# Designing a minibinder against DNA mismatch repair protein MutT

The target is DNA mismatch repair protein MutT from Actinomycetes.

Target sequence: MDYIAKLRALVGTMPLLLPGTSVLVSDEEGRLLLVRRAECGTWGLPGGFMEPGETLAETGVREVREETGLEVGSMALLDVFSGPEYFAVCPNGDEVHNVTAAYTAVVSSGELHIDQVEVSTAEFFPLDSLPEDLFVPERPIIERYLADSARQRAGTHLAATRARPAR

Starting binder sequence: VEELKRAVEEIERDYDEAVANGGDKDEFERIYDRAEDLGREIEAAKRNGEDISSADYRALQYDRVVMANRAFYLIYRLSQ

Predicted structure:
Amino acid sequence: MDYIAKLRALVGTMPLLLPGTSVLVSDEEGRLLLVRRAECGTWGLPGGFMEPGETLAETGVREVREETGLEVGSMALLDVFSGPEYFAVCPNGDEVHNVTAAYTAVVSSGELHIDQVEVSTAEFFPLDSLPEDLFVPERPIIERYLADSARQRAGTHLAATRARPAR
Amino acid sequence: VEELKRAVEEIERDYDEAVANGGDKDEFERIYDRAEDLGREIEAAKRNGEDISSADYRALQYDRVVMANRAFYLIYRLSQ
Repeated sequence: MDYIAKLRALVGTMPLLLPGTSVLVSDEEGRLLLVRRAECGTWGLPGGFMEPGETLAETGVREVREETGLEVGSMALLDVFSGPEYFAVCPNGDEVHNVTAAYTAVVSSGELHIDQVEVSTAEFFPLDSLPEDLFVPERPIIERYLADSARQRAGTHLAATRARPAR
Repeated sequence: VEELKRAVEEIERDYDEAVANGGDKDEFERIYDRAEDLGREIEAAKRNGEDISSADYRALQYDRVVMANRAFYLIYRLSQ
């Protein structure tokens, strides 16, 4: 895990544009998995940057496993998020413009086992009781997820036409 | 809910004008604070039983948090 470190060794403090994956992991009760980052102490989504050779979905599965010990299934793209609202400054001062693919997923197996290196703790939160101290670039992503979840609950019994792939 | 929608639109307009006119750090700090205050107002309105659909609530929260984050980026840039 040192691709970003190798890149920084070459480019120094230049702001980086980095692709990554955040995963909205739900359990059977519909609670959302959040992790508390050891480095900054805020709550956020499990996830991280792509490694060379991965797809974005593979990045998400790997990061959830590495950070929480959980296996996830039903990975579905929510959206790709980019722009200045997803800019972050790491505690060491490194600047990153995140290009984040956000996926929804459900827990398929495993028990919470925190890596203690990147993540200090992890917890499933009811959607109406999320912590207030959220990682800034992920706040819009989480709001988008909450909107989609509310729409699904409100509209699941209506006679809606099934979505069809765009040609 | 229309008052809250106008408040978001006002923040968006003021942000766009500040960018266009070369606004300083203090101006973006005020925009950031307004966006965060609006987030609390939207939450309070929903809690107090105002007639806000779930879709409107989520859209308002999304729009205002995007504005807060955009202002944050410019505050950071102008602090360097």

All structures and outcomes here are computed predictions, and none is a laboratory measurement.

## Step 1

What happens on changing the binder's valine 66 to histidine? In the starting design, this valine on helix 3 rests against the target's Glu85 and Pro140.

The predicted effect is strongly negative, and the starting design remains the running best. The variant cannot be placed reliably on the target, so its contacts are unknown. A larger, polar ring may fit poorly where a compact hydrophobic side chain sat.

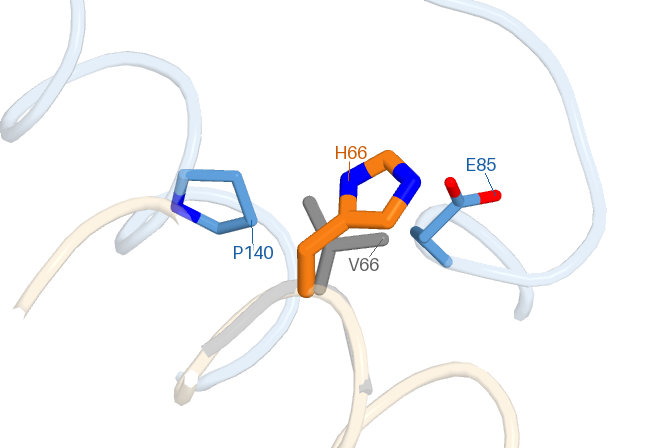
Valine 66 (gray) to histidine (orange), with the target's Glu85 and Pro140 in blue. The close-ups each come from a single predicted structure, whose polar contacts are dashed; the description keeps to bonds found in a majority of the models.

## Step 2

The binder's Arg70, also on helix 3, lies against the target's Glu85 and forms a salt bridge with it. What follows from changing arginine 70 to glutamine?

This is predicted to weaken binding greatly, and no dependable complex emerges. Glutamine can form hydrogen bonds but is shorter and neutral, so loss of the charge pairing is a likely cause.

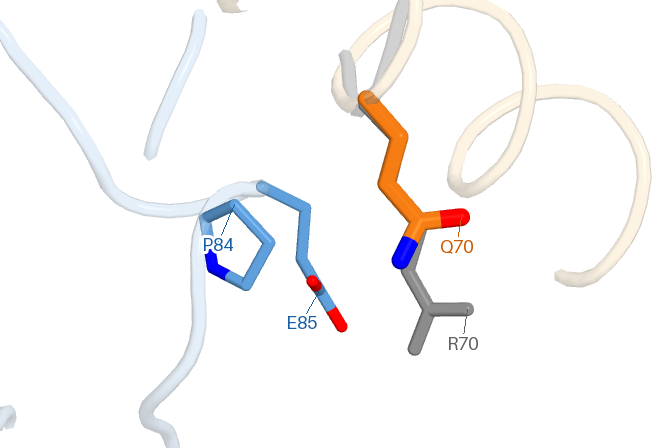
Arginine 70 to glutamine, overlaid on the earlier pose beside the target's Pro84 and Glu85.

## Step 3

On helix 2, the binder's Glu36 makes a salt bridge with the target's Arg139. How does the design respond to changing glutamate 36 to glutamine?

The predicted effect is large and negative, and the binder's placement becomes uncertain. Glutamine keeps nearly the same shape, which suggests that the negative charge is what counts in this design.

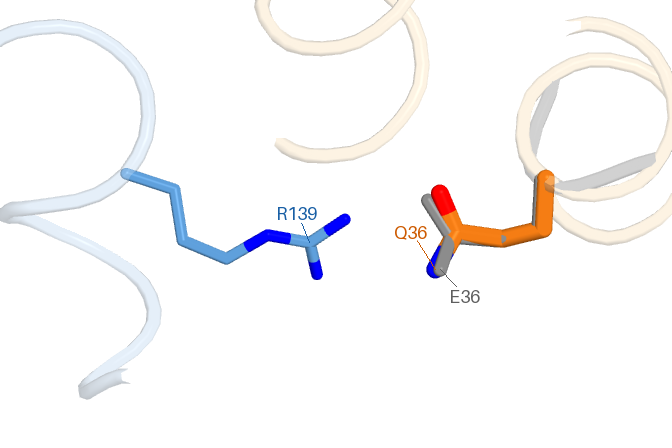
Glutamate 36 to glutamine, overlaid on the earlier pose beside the target's Arg139.

## Step 4

What about changing the binder's arginine 70 to leucine? The arginine offers the target's Glu85 both a surface to lean on and an opposite charge.

Leucine is predicted to weaken binding sharply, so Arg70 stays. There is no trustworthy arrangement to inspect, but the similar results for polar and hydrophobic replacements point toward the salt bridge that neither can make.

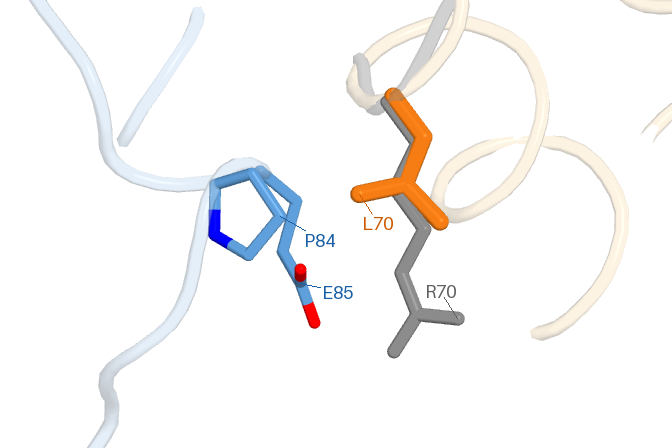
Arginine 70 to leucine, superimposed on the earlier pose with the target's Pro84 and Glu85.

## Step 5

What comes of changing tyrosine 62 to lysine and valine 65 to glutamine together? Both sit on the binder's helix 3 and touch the target's Pro140. The tyrosine also meets the target's Glu143, and the valine its Arg139.

The pair has a strongly negative predicted effect and is set aside. The complex is too uncertain to read. Flexible polar side chains probably cover the proline's nonpolar ring poorly, though neither change can be blamed individually.

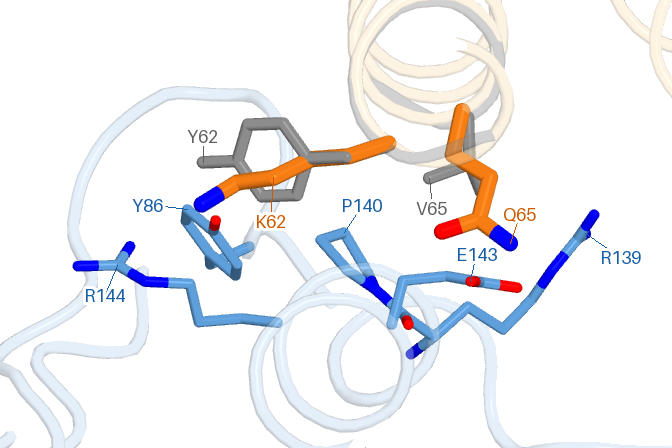
Tyrosine 62 to lysine and valine 65 to glutamine, overlaid on the earlier pose near the target's Arg139, Pro140 and Glu143.

## Step 6

Early in helix 3, the binder's Arg58 lies against the target's Leu146 and Ala147. What is the effect of changing arginine 58 to tyrosine?

The change is predicted to strengthen binding, and this variant becomes the running best. Tyr58 keeps both contacts and also reaches the target's Ala150. These residues form a nonpolar patch on a helix, which plausibly suits a broad aromatic ring better than a charged chain.

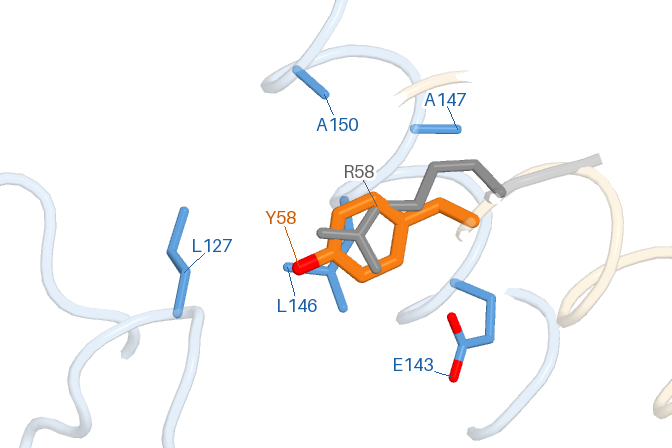
Arginine 58 to tyrosine, with the target's Leu146, Ala147 and Ala150.

## Step 7

How does the binder fare on changing alanine 55 to valine and tyrosine 62 to isoleucine? Ala55, on helix 3, only grazes the target's Ala150 and Arg151, while Tyr62 now contacts the target's Pro140, Glu143 and Arg144.

Together they are predicted to weaken binding severely, and neither is kept. No clear binding position is found. Isoleucine may lack the ring's reach, or valine may crowd the target helix, and this step cannot separate the two.

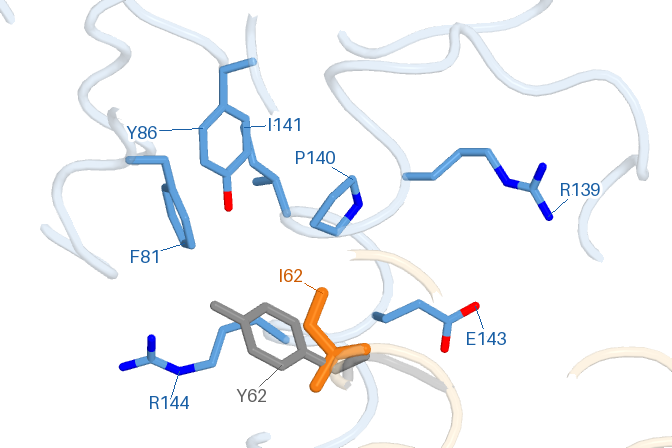
Tyrosine 62 to isoleucine, overlaid on the earlier pose near the target's Pro140, Glu143 and Arg144.

## Step 8

The binder's Lys5, on helix 1, has no consistent contact with the target. What does changing lysine 5 to arginine do?

The predicted effect is about neutral, and the running best keeps its lysine. Arg5 makes no lasting contact either, so the exchange of one positive side chain for another probably leaves the interface undisturbed.

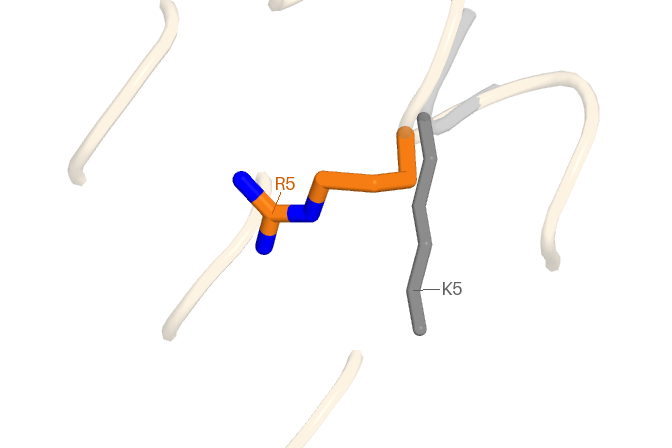
Lysine 5 to arginine, with no target residue near enough to draw.

## Step 9

What results from changing tyrosine 73 to glutamine and tyrosine 76 to tryptophan, late in the binder's helix 3? Tyr73 rests on the target's Pro84, Phe87 and His97. Tyr76 lies against the target's Phe87, Val89 and Glu95, with a hydrogen bond to that glutamate.

The predicted effect is heavily negative, so both tyrosines stay. The variant has no reliable placement. Glutamine gives up an aromatic surface, while tryptophan adds bulk and lacks the hydroxyl, and either could be responsible.

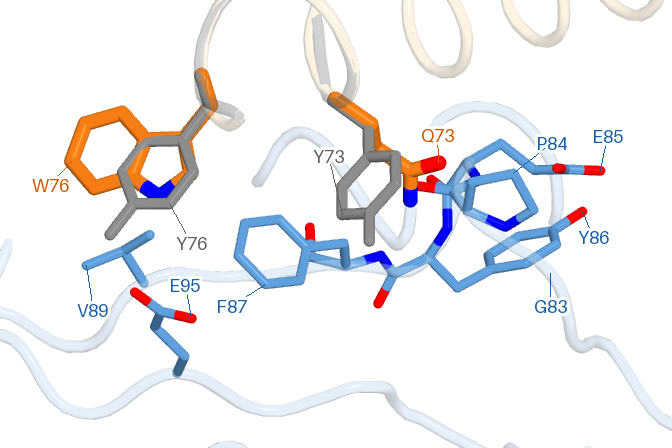
Tyrosine 73 to glutamine and tyrosine 76 to tryptophan, overlaid on the earlier pose near the target's Pro84, Phe87, Val89 and Glu95.

## Step 10

The binder's Tyr58 covers the target's Leu146, Ala147 and Ala150. What happens on changing tyrosine 58 to lysine?

Lysine is predicted to weaken binding by a wide margin and is not kept. Its contacts cannot be assigned with confidence, but the result fits the idea that this nonpolar patch prefers a ring to a flexible, charged chain.

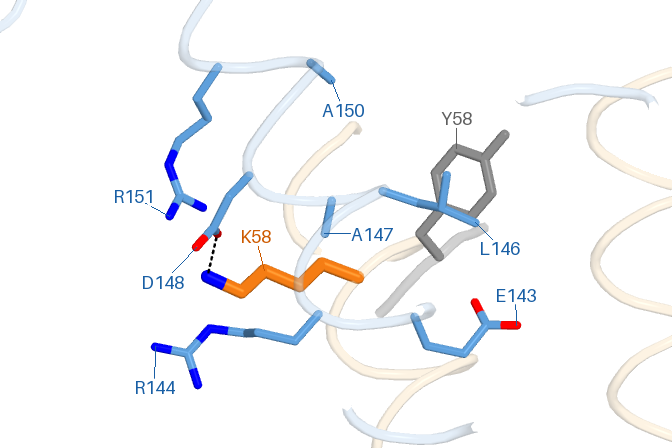
Tyrosine 58 to lysine, with the target's Leu146, Ala147, Ala150 and Arg151.

## Step 11

What follows from changing the binder's lysine 5 to arginine along with glutamine 61 to histidine? Lys5 has no regular partner on the target, while Gln61, on helix 3, touches the target's Glu143.

The predicted effect is positive, and both changes enter the running best. Arg5 still has no regular partner, and His61 touches the same glutamate. Because the arginine alone made little difference in step 8, histidine is the likelier source of the gain. Its ring may sit better against Glu143, although the contacts do not show why.

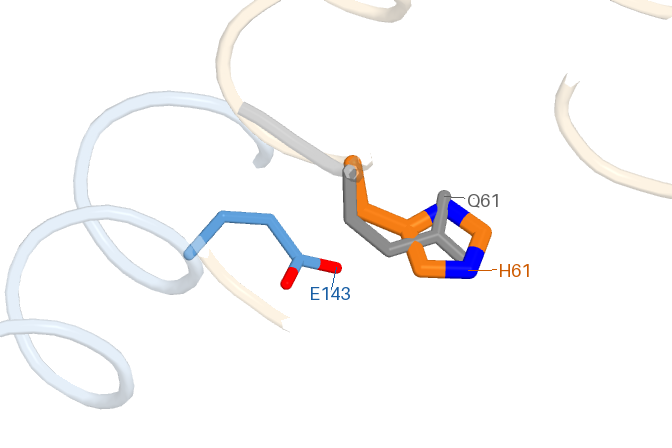
Glutamine 61 to histidine, with the target's Glu143.

## Step 12

In the running best, the binder's Tyr58 rests on the target's Leu146 and Ala147. How does changing tyrosine 58 to phenylalanine turn out?

Here the predicted effect is negative, and tyrosine stays. Phe58 touches the same residues, so the contacts leave the loss unexplained. The side chains differ only by a hydroxyl, which may add useful reach or polarity at the edge of the patch.

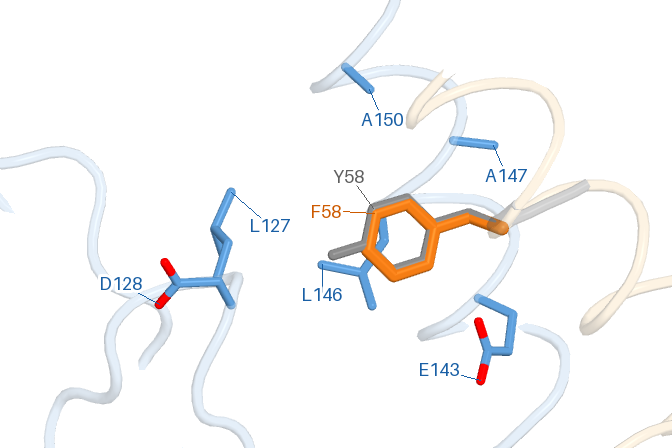
Tyrosine 58 to phenylalanine, with the target's Leu127, Asp128, Leu146 and Ala147.

## Step 13

What is the result of changing the binder's arginine 70 to tyrosine? The arginine still pairs with the target's Glu85, and now also lies near the positive charge of the target's Arg167.

The change is predicted to weaken binding greatly, and it leaves the binder's position in doubt. Any relief from repulsion appears too small to offset the lost salt bridge. As with glutamine and leucine, a neutral side chain does not stand in for Arg70, which is retained.

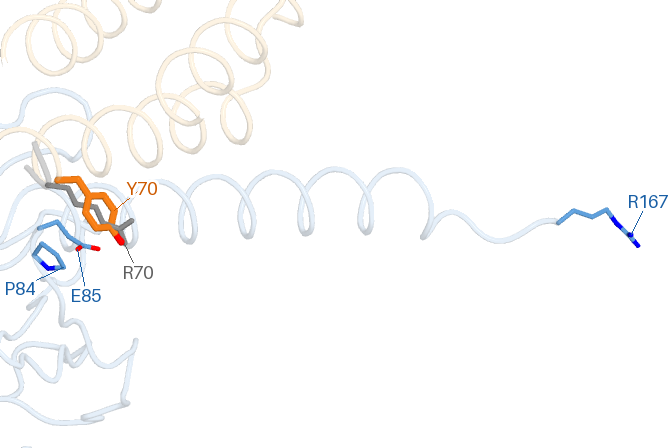
Arginine 70 to tyrosine, with the target's Pro84, Glu85 and Arg167.

## Step 14

What comes of changing the binder's tyrosine 62 to phenylalanine and tyrosine 76 to glutamine? Tyr62 meets the target's Pro140, Glu143 and Arg144. Tyr76 covers the target's Phe87 and Val89 and hydrogen-bonds to its Glu95.

A large negative effect is predicted, with no convincing complex, and the pair is dropped. Position 62 loses only a hydroxyl whereas position 76 loses its ring. That makes the latter a plausible cause, but neither change is tested alone.

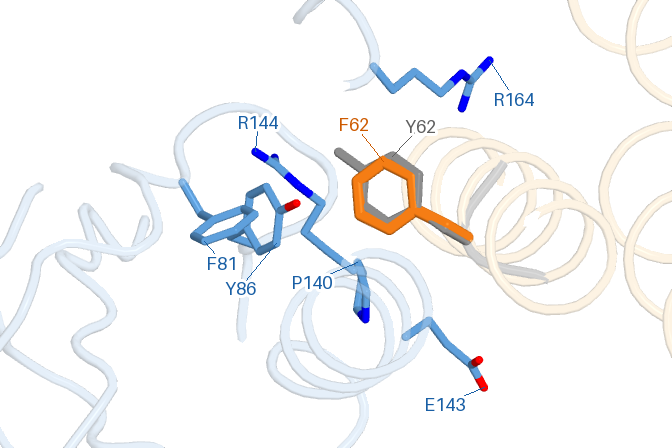
Tyrosine 62 to phenylalanine, superimposed on the earlier pose near the target's Pro140, Glu143 and Arg144.

## Step 15

The binder's Glu43, on helix 2, makes no persistent contact with the target. What does changing glutamate 43 to arginine bring?

This charge reversal is predicted to strengthen binding and joins the running best. Arg43 has no persistent target contact either, so direct contacts do not explain the gain. Longer-range electrostatics or an effect on the binder's own fold might contribute.

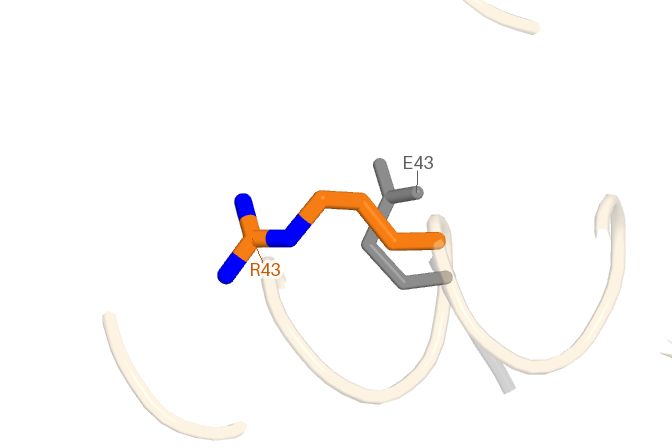
Glutamate 43 to arginine, with no target residue close enough to show.

## Step 16

The binder's Tyr73 sits against the target's Pro84, Phe87 and His97. How does the design respond to changing tyrosine 73 to leucine?

The predicted effect is strongly negative, so Tyr73 remains. The variant's contacts are uncertain. Hydrophobic character alone seems insufficient here, perhaps because a flat ring fits among these cyclic side chains better than a branched one does.

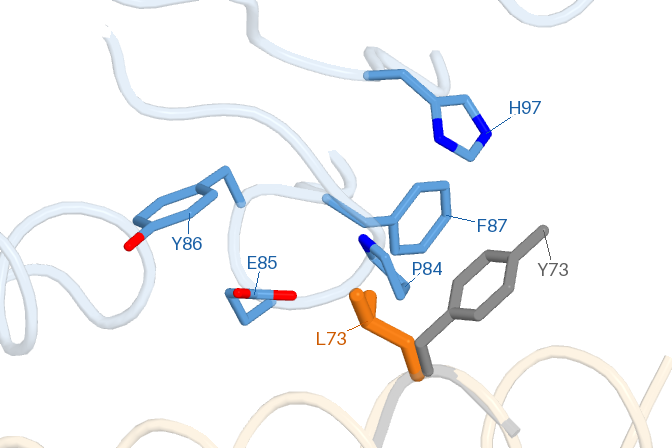
Tyrosine 73 to leucine, overlaid on the earlier pose near the target's Pro84, Phe87 and His97.

## Step 17

What happens on changing the binder's tyrosine 62 to glutamine? The tyrosine spans the target's Pro140, Glu143 and Arg144.

Glutamine is predicted to weaken binding sharply, and the running best stands. No reliable complex is obtained. This single change suggests that the tyrosine's broad surface matters, in keeping with the paired changes that also removed it.

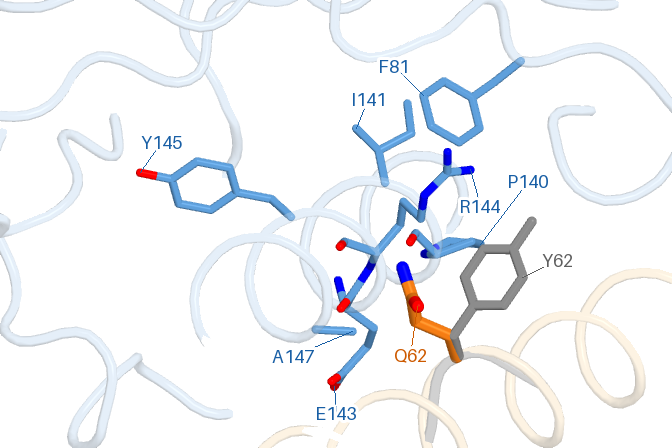
Tyrosine 62 to glutamine, overlaid on the earlier pose near the target's Pro140, Glu143 and Arg144.

## The best design overall

The design from step 15 is predicted to bind far more strongly than the start. It carries lysine 5 to arginine, glutamate 43 to arginine, arginine 58 to tyrosine and glutamine 61 to histidine.

Final binder sequence: VEELRRAVEEIERDYDEAVANGGDKDEFERIYDRAEDLGREIRAAKRNGEDISSADYYALHYDRVVMANRAFYLIYRLSQ

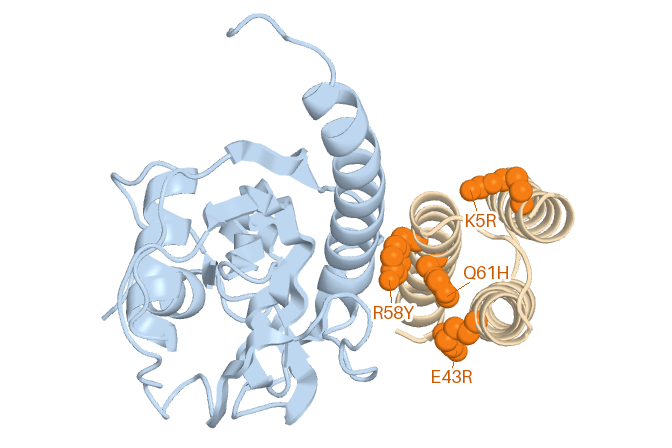
The whole final complex, with the target in pale blue, the binder in pale orange and the side chains that differ from the start as orange spheres.

## What this target wants from a binder

The predictions favor an interface carried by the binder's helix 3, with tyrosines along its length. Tyr58 covers the target's Leu146 and Ala147, Tyr62 its Pro140, Glu143 and Arg144, and Tyr73 its Pro84, Phe87 and His97. They also favor a compact, nonpolar Val66, a positive Arg70 facing the target's Glu85, and probably His61 against the target's Glu143.

The binder's Val65 and Tyr76 look worth keeping, though they are changed only in pairs. Its Asn69 hydrogen-bonds to the target backbone at Glu85 and Val136 but is never varied. On helix 2, the predictions prefer arginine at 43 and glutamate at 36, although the latter's salt bridge is not seen in the final complex.

By these predictions, the things to avoid are replacing the interface tyrosines with non-aromatic side chains, removing the hydroxyl at 58, putting a bulky polar ring at 66, and neutralizing position 36 or 70.